A minibinder for a bacterial putative pre-16S rRNA nuclease

The target was a putative pre-16S rRNA nuclease from bacteria.

Target sequence: MRVLGIDYGERRIGVAISDPTGTFATPLPTLTRRRGKRPPMGALQALARDHGAIALIVGLPLAADGTETEWCAEVRRFGDRLGGSLELDVYYVDERMTSARAERVVRSLALPRRKREQKERVDAAAAALILQRWLDAGERRLR

Starting binder sequence: QDFDSPESFKWFLRAAEILLPQFEGKEFEEVAKEIEEYAKEFENEEYRKRVREVIERHRAAQQQ

Predicted complex (target, then binder):
């Protein structure tokens, strides 16, 4: 079974895919959202279909105290719409540990090149970490 | 945050495993150096040893 992981940001959307056994998460190229435009739903739908995804794993950027922010509502609207269009189940995952680890990794990377591609690689890794946590846990689901 | 907890280390190691293949050559070595420097925050020597082993495995894979 393959599942698609998504880190939905305001400008960049990190994406990852599991292997067919649902064991390992691999980052995919980050998608860019144009300013003032809707999310790239067609590209996301194509990725899910092309890889044969059977479910969507979407990160929720909860506040430090575990409550949902206003942005979480936007993430849920996005995930529900994408899942509905693909007729796939959507599972929401707490990003707090993923965000903290992504932040540590980013801070530990004093990359001399601060190009958009480097940020996109970090975003793709963050999406893969979100997906990997879901695969490892068996199930902390935020439906 | 407890940097020496098994969960904190597991997550750190997973991040390293996912990030290292994204970079090659000089960029790989810069990333590896930063990961190793951050790993010094773990007091557990076994954790630091495992981080070095992960880096070396990915370095060796670049020579394939």
């Amino acid at each position: 079974m393959r599942v698609l992981g998504i880190d939905y940001g305001e400008r960049r959307i990190g994406v990852a895919i599991s292997d067919p056994t649902g064991t390992f998460a691999t980052p995919l190229p980050t998608l860019t959202r144009r300013r003032g435009k809707r999310p790239p739903m067609g590209a996301l739908q194509a990725l899910a279909r092309d890889h044969g995804a059977i479910a969507l794993i979407v990160g929720l950027p909860l506040a430090a105290d575990g409550t949902e922010t206003e942005w979480c509502a936007e993430v849920r609207r996005f995930g529900d719409r994408l899942g509905g269009s693909l007729e796939l189940d959507v599972y929401y995952v707490d990003e707090r540990m993923t965000s903290a680890r992504a932040e540590r990794v980013v801070r530990s990377l004093a990359l001399p090149r601060r190009k958009r591609e480097q940020k996109e690689r970090v975003d793709a890794a963050a999406a893969a970490l979100i997906l990997q946590r879901w695969l490892d846990a068996g199930e902390r689901r935020l439906r | 945050q407890d940097f020496d907890s098994p969960e904190s280390f597991k997550w750190f190691l997973r991040a390293a495993e996912i990030l290292l293949p994204q970079f090659e050559g000089k960029e790989f070595e810069e990333v590896a150096k930063e990961i190793e420097e951050y790993a010094k925050e773990f007091e557990n020597e076994e954790y630091r040893k495992r981080v070095r082993e992960v880096i070396e495995r990915h370095r060796a894979a670049q020579q394939q």

All structures and binding outcomes described here were predicted by computation, and none was measured in an assay.

The first variant changed the binder's Glu7 to Gln, Ala15 to Val and Leu19 to Phe, all in helix 1. The starting design had no reliable placement on the target, so these residues had no assignable partners. The swaps were predicted to impair binding. The variant could not be placed either, leaving the result unexplained, and the start remained the working design.

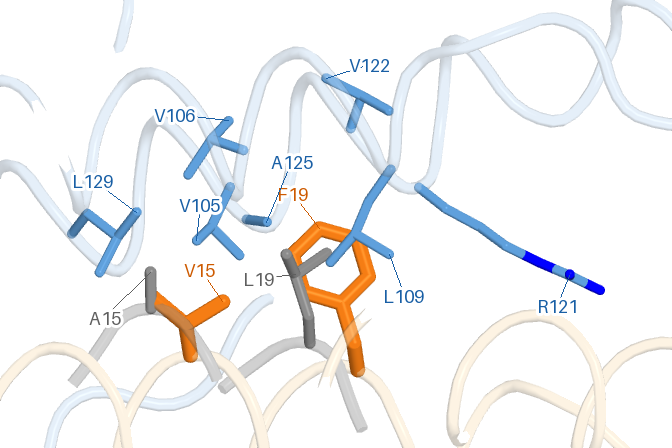
Binder Leu19 to Phe and Ala15 to Val near target Leu109, Ala125 and Leu129, with old side chains gray, new ones orange and target residues blue. Throughout, dashed lines are the polar contacts of just the one model drawn; a bond that most other predictions lack is treated as absent in the text.

Binder Glu7 to Pro was tried alone, again with no known partner for the glutamate. The calculation disfavored it and gave no dependable pose. Proline can disturb a helix, but there were no contacts to support an explanation.

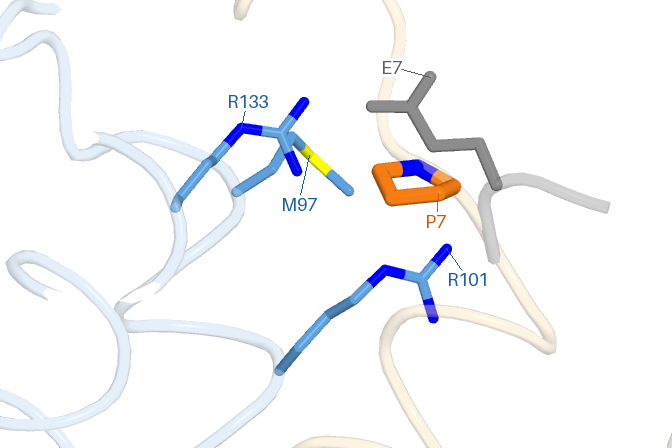
Binder Glu7 to Pro, with target Met97, Arg101 and Arg133.

Trp11 to Met replaced a bulky ring in the binder's first helix, of unknown contacts, with a flexible chain. Predicted binding was essentially unchanged and the placement still uncertain, so the swap was not kept.

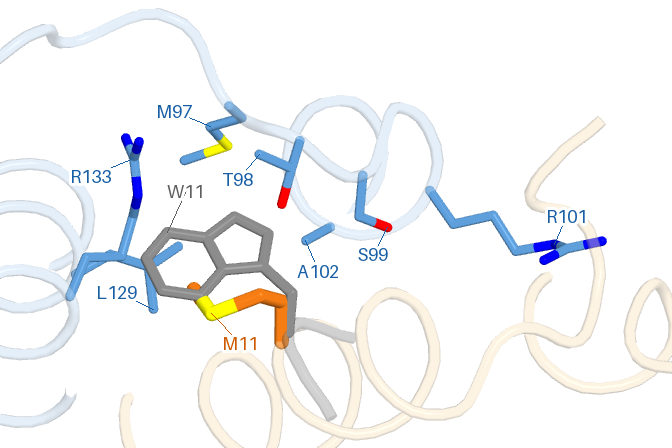
Binder Trp11 to Met, with target Thr98, Ser99, Ala102 and Leu129.

The next variant combined Phe3 to Met in the binder's opening loop with Glu7 to Arg and Leu19 to Tyr in helix 1, none of which had defined partners. It was disfavored by the calculation. Without a credible complex, no one swap could be blamed.

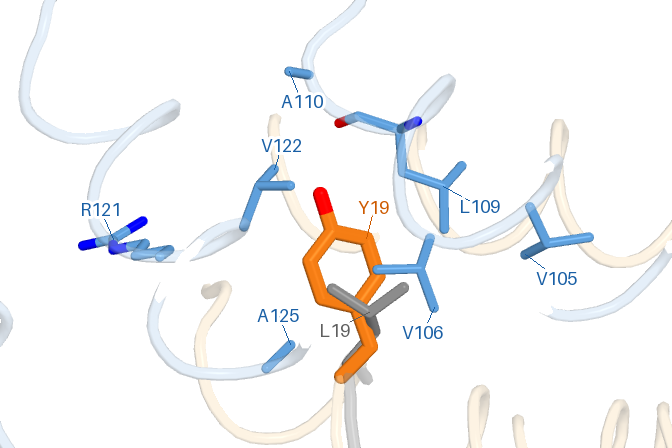
Binder Leu19 to Tyr, with target Val105, Leu109, Val122 and Ala125.

Binder Lys10 to Arg preserved a positive charge at another helix 1 position with no assigned contacts. It was predicted to impair binding, and the unresolved pose offered no reason why.

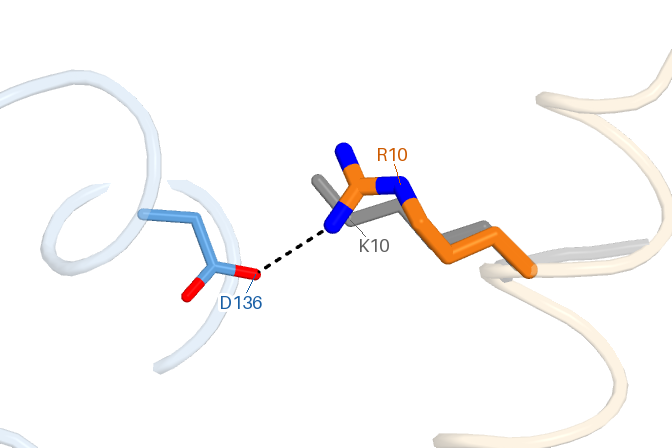
Binder Lys10 to Arg, with target Asp136.

Ser8 to Glu and Trp11 to Thr in helix 1 came together with Glu34 to Val in helix 2, still on the unplaced starting binder. The calculation favored this variant, which became the working design and had a well-defined pose. Binder Glu8 packed against target Ser99 and hydrogen-bonded to it, bonded to the backbone of target Ala100 and Arg101, and formed a salt bridge with that arginine. A target helix begins there, and a carboxylate suits the exposed backbone amides at the start of a helix. Binder Thr11 hydrogen-bonded to target Thr98 and leaned on Ser99, while binder Val34 lay against target Val105 and Leu109, a nonpolar patch that probably suited it better than glutamate. The individual contributions could not be separated.

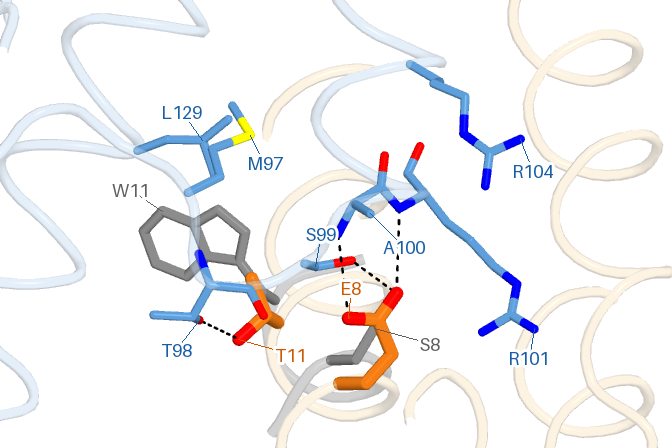
Binder Trp11 to Thr and Ser8 to Glu, with target Thr98, Ser99, Ala100 and Arg101.

Three binder aromatics were then exchanged: Phe3 to Leu, Phe12 to Leu and Tyr38 to Glu. Phe3 had packed against target Arg101 and made a backbone hydrogen bond to it. Phe12, in helix 1, had touched target Arg101, Ala102 and Val105, and Tyr38, in helix 2, target Arg104 and Val105. Together the swaps were predicted to improve binding greatly, and all were carried forward.

Binder Glu38 retained the tyrosine's packing partners, added packing and a backbone hydrogen bond with target Arg101, and formed salt bridges to both Arg101 and Arg104. Binder Leu3 kept only the backbone bond, and Leu12 merely grazed its neighbors. Elsewhere, binder Glu7 gained a hydrogen bond to target Thr98 as Thr11 lost its own, and binder Ile18 and Gln22 reached target Pro27 and Arg121, respectively. Target Arg101 lost its salt bridge with binder Glu8 and its packing with Glu41. An acid set against two arginines seemed the likeliest source of the gain, although that swap was not isolated.

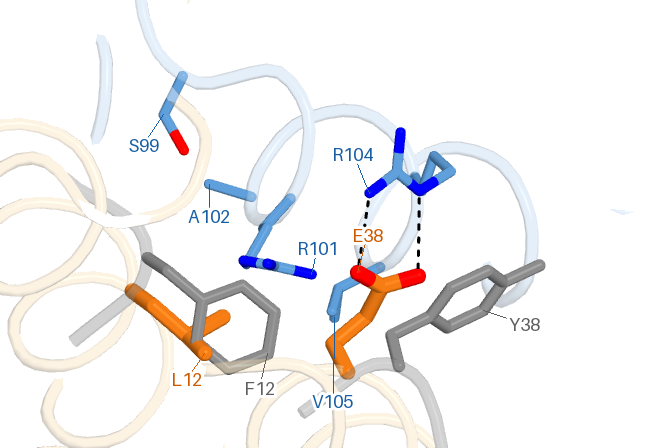
Binder Tyr38 to Glu and Phe12 to Leu, with target Arg101, Ala102, Arg104 and Val105.

Binder Glu8 to Leu, Ala15 to Ser and Glu41 to Asp followed. Glu8 had held the target's Ser99 to Arg101 stretch, Ala15 had touched target Leu129, and Glu41, in helix 2, had made a backbone hydrogen bond to target Arg101. The variant was strongly disfavored and could no longer be placed reliably. A leucine side chain cannot make the glutamate's hydrogen bonds, a plausible cause, though a polar serine beside the target leucine may also have mattered.

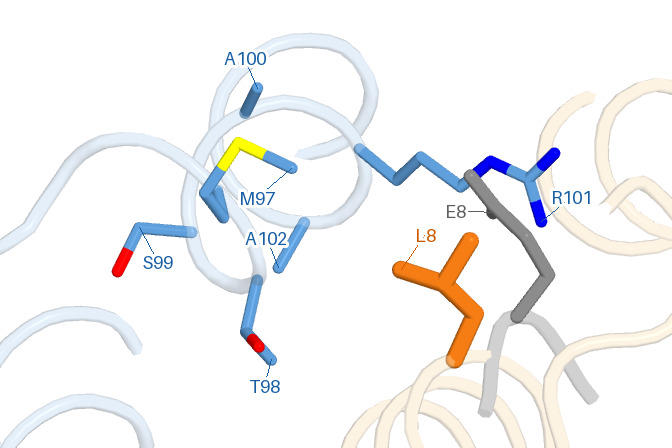
Binder Glu8 to Leu, with target Ser99, Ala100 and Arg101.

Pro21 to Gly altered a residue late in the binder's first helix that had no consistent contact with the target. This swap was predicted to improve binding and joined the working design. Glycine made no lasting contact either, and packing was lost between binder Ile18, Gln22 and Ile35 and target Gln132, Arg121 and Val105, respectively. The contacts did not explain the gain; removing proline may have relieved strain in the helix.

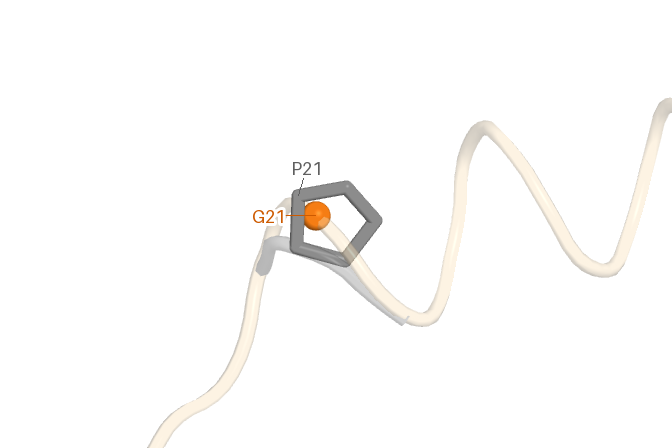
Binder Pro21 to Gly, with no target residue near enough to be drawn.

Another variant carried binder Gln22 to Leu, Phe23 to Leu and Glu38 to Asp. Gln22 had touched target Pro27 and made a backbone hydrogen bond to Arg121. Phe23, in the loop between the binder's helices, had rested on target Gln118 and Arg121, and Glu38 had bridged target Arg101 and Arg104. The calculation heavily disfavored the set, and no trustworthy pose emerged. Aspartate may have been too short for both arginines, or the loop may have needed its ring.

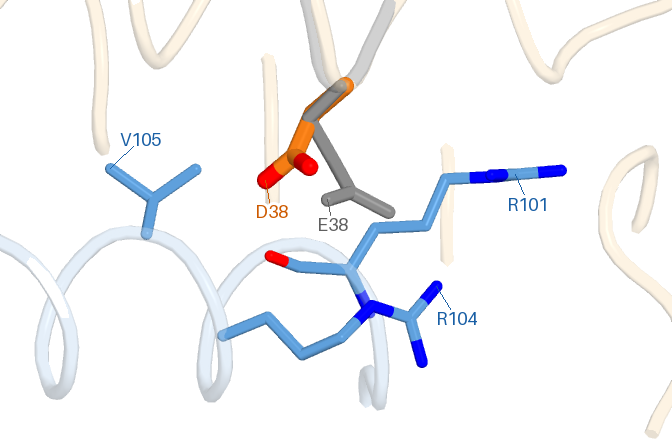
Binder Glu38 to Asp, laid onto the earlier design's pose, with target Arg101, Arg104 and Val105.

Binder Thr11 to Met lengthened a side chain that had sat against target Ser99. The calculation had no real preference, so threonine stayed. Methionine touched the same serine, and binder Glu8 gained packing on target Ala100, which suggested that the threonine hydroxyl was dispensable.

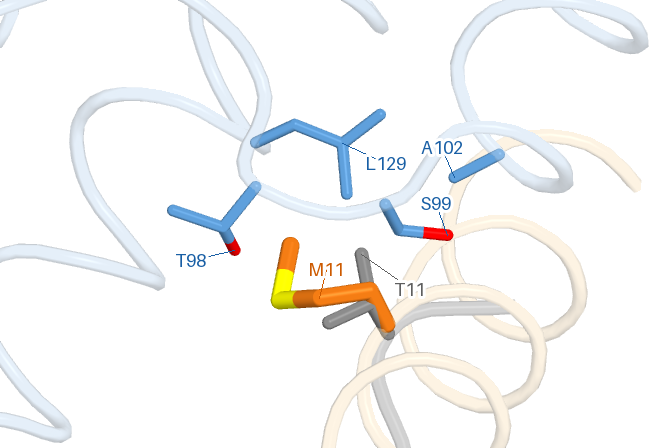
Binder Thr11 to Met, with target Thr98, Ser99, Ala102 and Leu129.

Val34 to Phe enlarged the binder residue lying on target Val105 and Leu109. On its own, it was predicted to impair binding severely. The ring kept target Leu109 but met Ser108 in place of Val105, while binder Glu27 gained a hydrogen bond to target Gln118 and binder Ile35 picked up Val105. Phenylalanine was probably too large to sit where valine had, and the added contacts did not compensate.

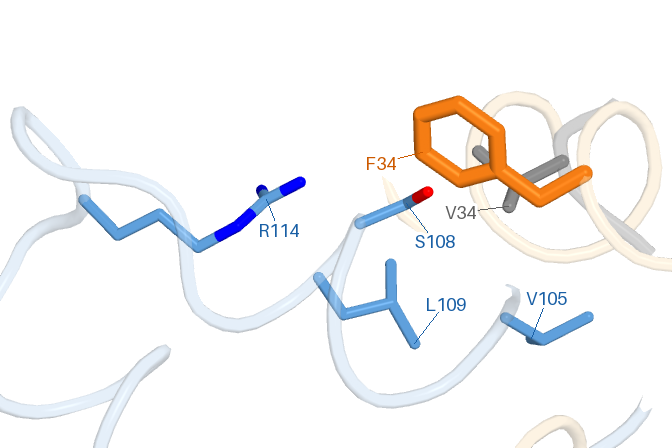
Binder Val34 to Phe, with target Val105, Ser108, Leu109 and Arg114.

Binder Glu7 to Arg, Gln22 to Arg and Val34 to Glu changed the charge at three sites. The old residues had, in that order, hydrogen-bonded to target Thr98, contacted Pro27 and Arg121, and covered Val105 and Leu109. This combination was sharply disfavored by the calculation, and its placement became uncertain. Arginines near an already basic surface and an acid on a nonpolar patch were both plausible causes.

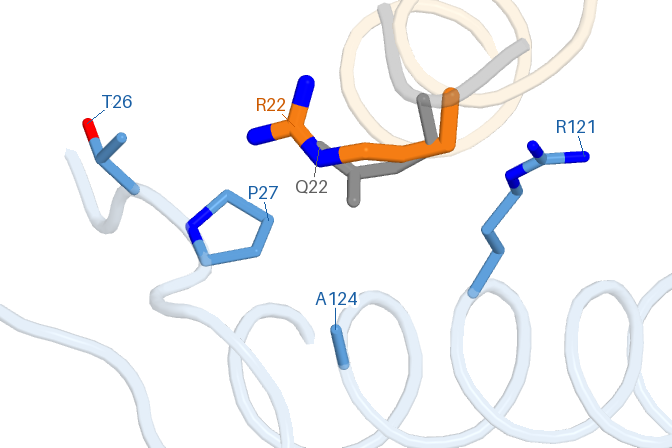
Binder Gln22 to Arg, with target Thr26, Pro27, Arg121 and Ala124.

Aromatics entered the binder with Arg14 to Tyr, Gln22 to Tyr and Glu38 to Trp. Arg14, in helix 1, had lain against target Gln132 and paired with Asp136; Gln22 had met target Pro27 and Arg121; and Glu38 had paired with target Arg101 and Arg104. A large impairment of binding was predicted, with no clear pose. The new residues could not form those salt bridges, which probably contributed.

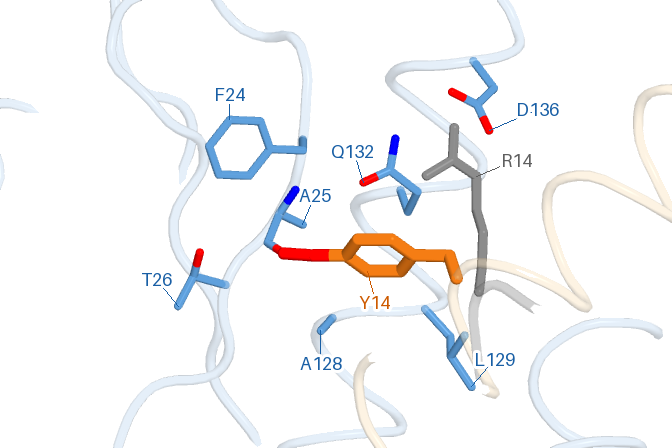
Binder Arg14 to Tyr, with target Phe24, Leu129, Gln132 and Asp136.

Next came binder Ile18 to Met, Glu30 to Trp and Phe42 to Trp. Ile18 had nestled among target Pro27, Ala125, Ala128 and Leu129. Glu30, in helix 2, had formed a salt bridge with target Arg114, and Phe42, in the following loop, had leaned on target Arg101. The calculation strongly disfavored the variant and could not settle its position. The missing charge or a poorer fit of any new side chain might have been responsible.

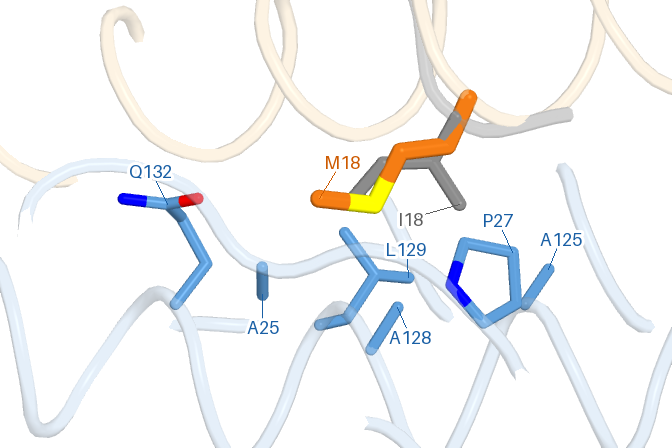
Binder Ile18 to Met, with target Pro27, Ala125, Ala128 and Leu129.

Binder Thr11 to Lys, Ala15 to Tyr and Glu38 to Trp replaced residues that had contacted target Ser99, Leu129 and the Arg101 and Arg104 pair, respectively. They were predicted to impair binding greatly, and the complex was left undefined. Tryptophan again removed the acid facing the arginines, and tyrosine may have overfilled the space that alanine occupied.

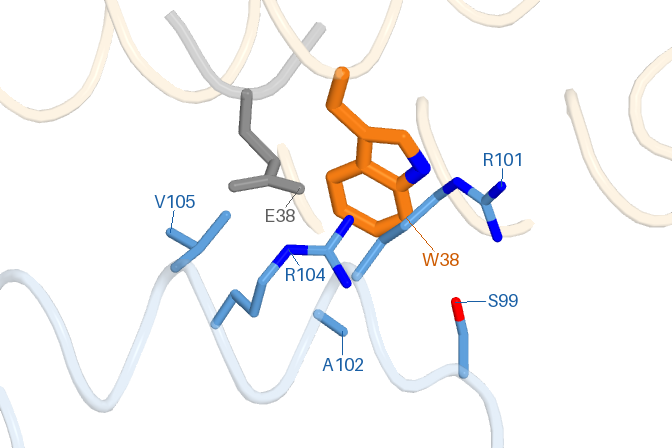
Binder Glu38 to Trp, with target Arg101, Arg104 and Val105.

Glu8 to Asp shortened by one carbon the binder side chain that bonded to target Ser99 and the backbone of Ala100 and Arg101. It was heavily disfavored by the calculation. Yet aspartate kept those bonds, added a backbone hydrogen bond to Ser99, and gained packing and a salt bridge with Arg101. That target arginine meanwhile lost its salt bridges to binder Asp4 and Glu38, although Glu38 gained a backbone bond to it and binder Ile35 reached target Val105. The shorter acid may have drawn the arginine away from more valuable partners.

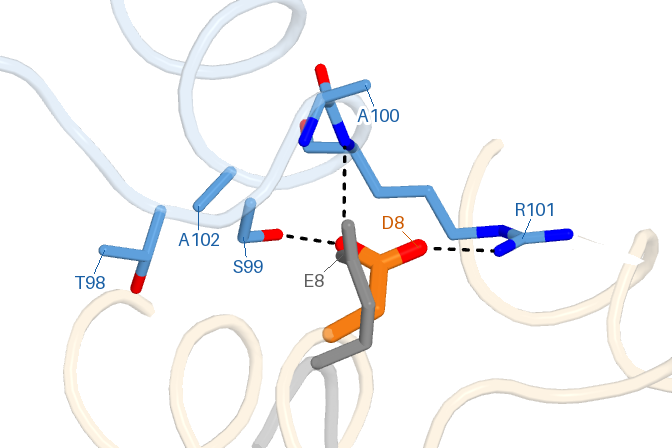
Binder Glu8 to Asp, with target Ser99, Ala100 and Arg101.

Binder Phe23 to Tyr, Glu30 to Asp and Val34 to Asn were tried together. Phe23 had touched target Gln118 and Arg121, Glu30 had paired with target Arg114, and Val34 had covered target Val105 and Leu109. Binding was predicted to be much impaired, and no reliable pose remained. A polar amide on the nonpolar patch, or a shorter reach toward the arginine, could have accounted for it.

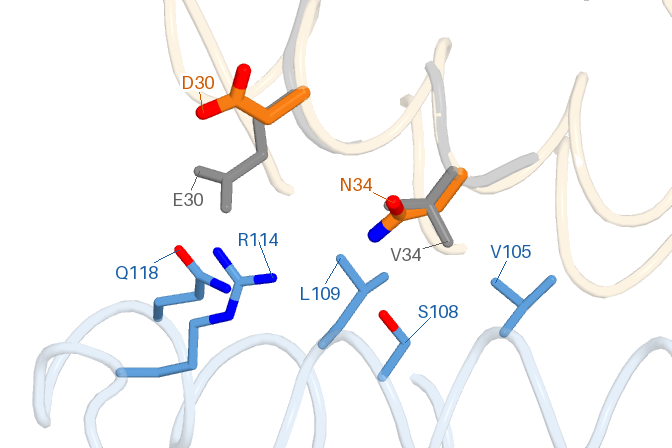
Binder Val34 to Asn and Glu30 to Asp, laid onto the earlier design's pose, with target Val105, Leu109 and Arg114.

Leu12 to Ile in the binder's first helix was combined with Glu27 to Met and Ile35 to Val in its second. Leu12 by then packed against target Arg101 and Ala102, whereas Glu27 only brushed target Lys115, and Ile35 target Val105. The calculation strongly disfavored these swaps. Ile12 and Val35 kept the same partners, and Met27 lay against target Arg114 and Gln118. Binder Glu8 gained a salt bridge to target Arg101 but lost its bond to the Ala100 backbone, binder Asp4 lost its bridge to Arg101, and binder Val34 left target Leu109. New contacts from binder Lys10 to target Asp136 and from the Glu38 backbone to Arg101 did not make up the difference. The interface seemed to have shifted, though no single swap could be held responsible.

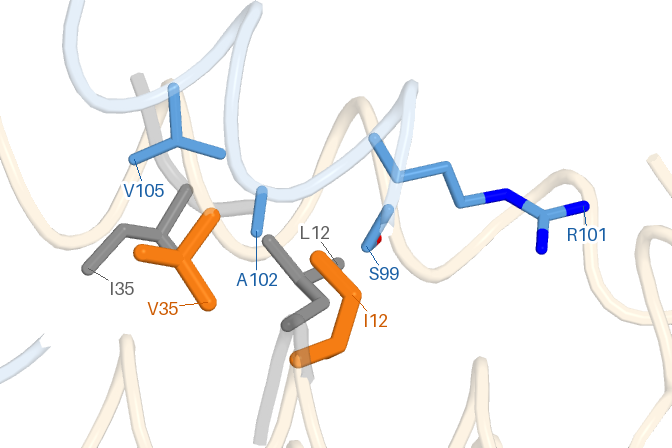
Binder Leu12 to Ile and Ile35 to Val, with target Ser99, Arg101, Ala102 and Val105.

The best design overall was the working design reached with Pro21 to Gly, which also carried Phe3 to Leu, Ser8 to Glu, Trp11 to Thr, Phe12 to Leu, Glu34 to Val and Tyr38 to Glu. It had a confidently modelled interface and was predicted to bind far better than the start.

Final binder sequence: QDLDSPEEFKTLLRAAEILLGQFEGKEFEEVAKVIEEEAKEFENEEYRKRVREVIERHRAAQQQ

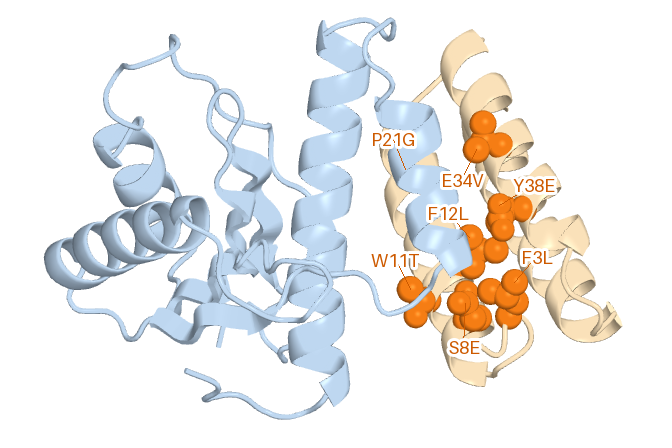
The whole final complex, with the target pale blue, the binder pale orange and side chains that differ from the start as orange spheres.

The predictions favored a binder that arranged acids around target Arg101. Binder Glu8 hydrogen-bonded to the start of that target helix, Glu38 bridged target Arg101 and Arg104, and Asp4 added another salt bridge to Arg101, with binder Leu12 and Phe42 packed alongside. A compact nonpolar residue, valine, was favored at binder position 34, against target Val105 and Leu109. Binder Ala15, Ile18, Leu19 and Val31 extended the nonpolar face across target Pro27, Leu109, Ala125 and Leu129, and binder Gln22 and Phe23 met target Arg121. Binder Arg14 and Glu30 paired with target Asp136 and Arg114. None of these supporting residues was tested alone. Binder position 11 accepted threonine or methionine, and glycine was preferred to proline at position 21.

The clearest things to avoid, each disfavored as a single swap in the defined complex, were a shorter acid at binder position 8 and a large ring at 34. Combined swaps also argued, less directly, against polar residues at 34, replacing Glu38, or moving away from alanine at 15. Extra contacts did not reliably improve predicted binding, and the calculation appeared to favor side chains of the length and shape that left the existing salt bridges and nonpolar packing intact.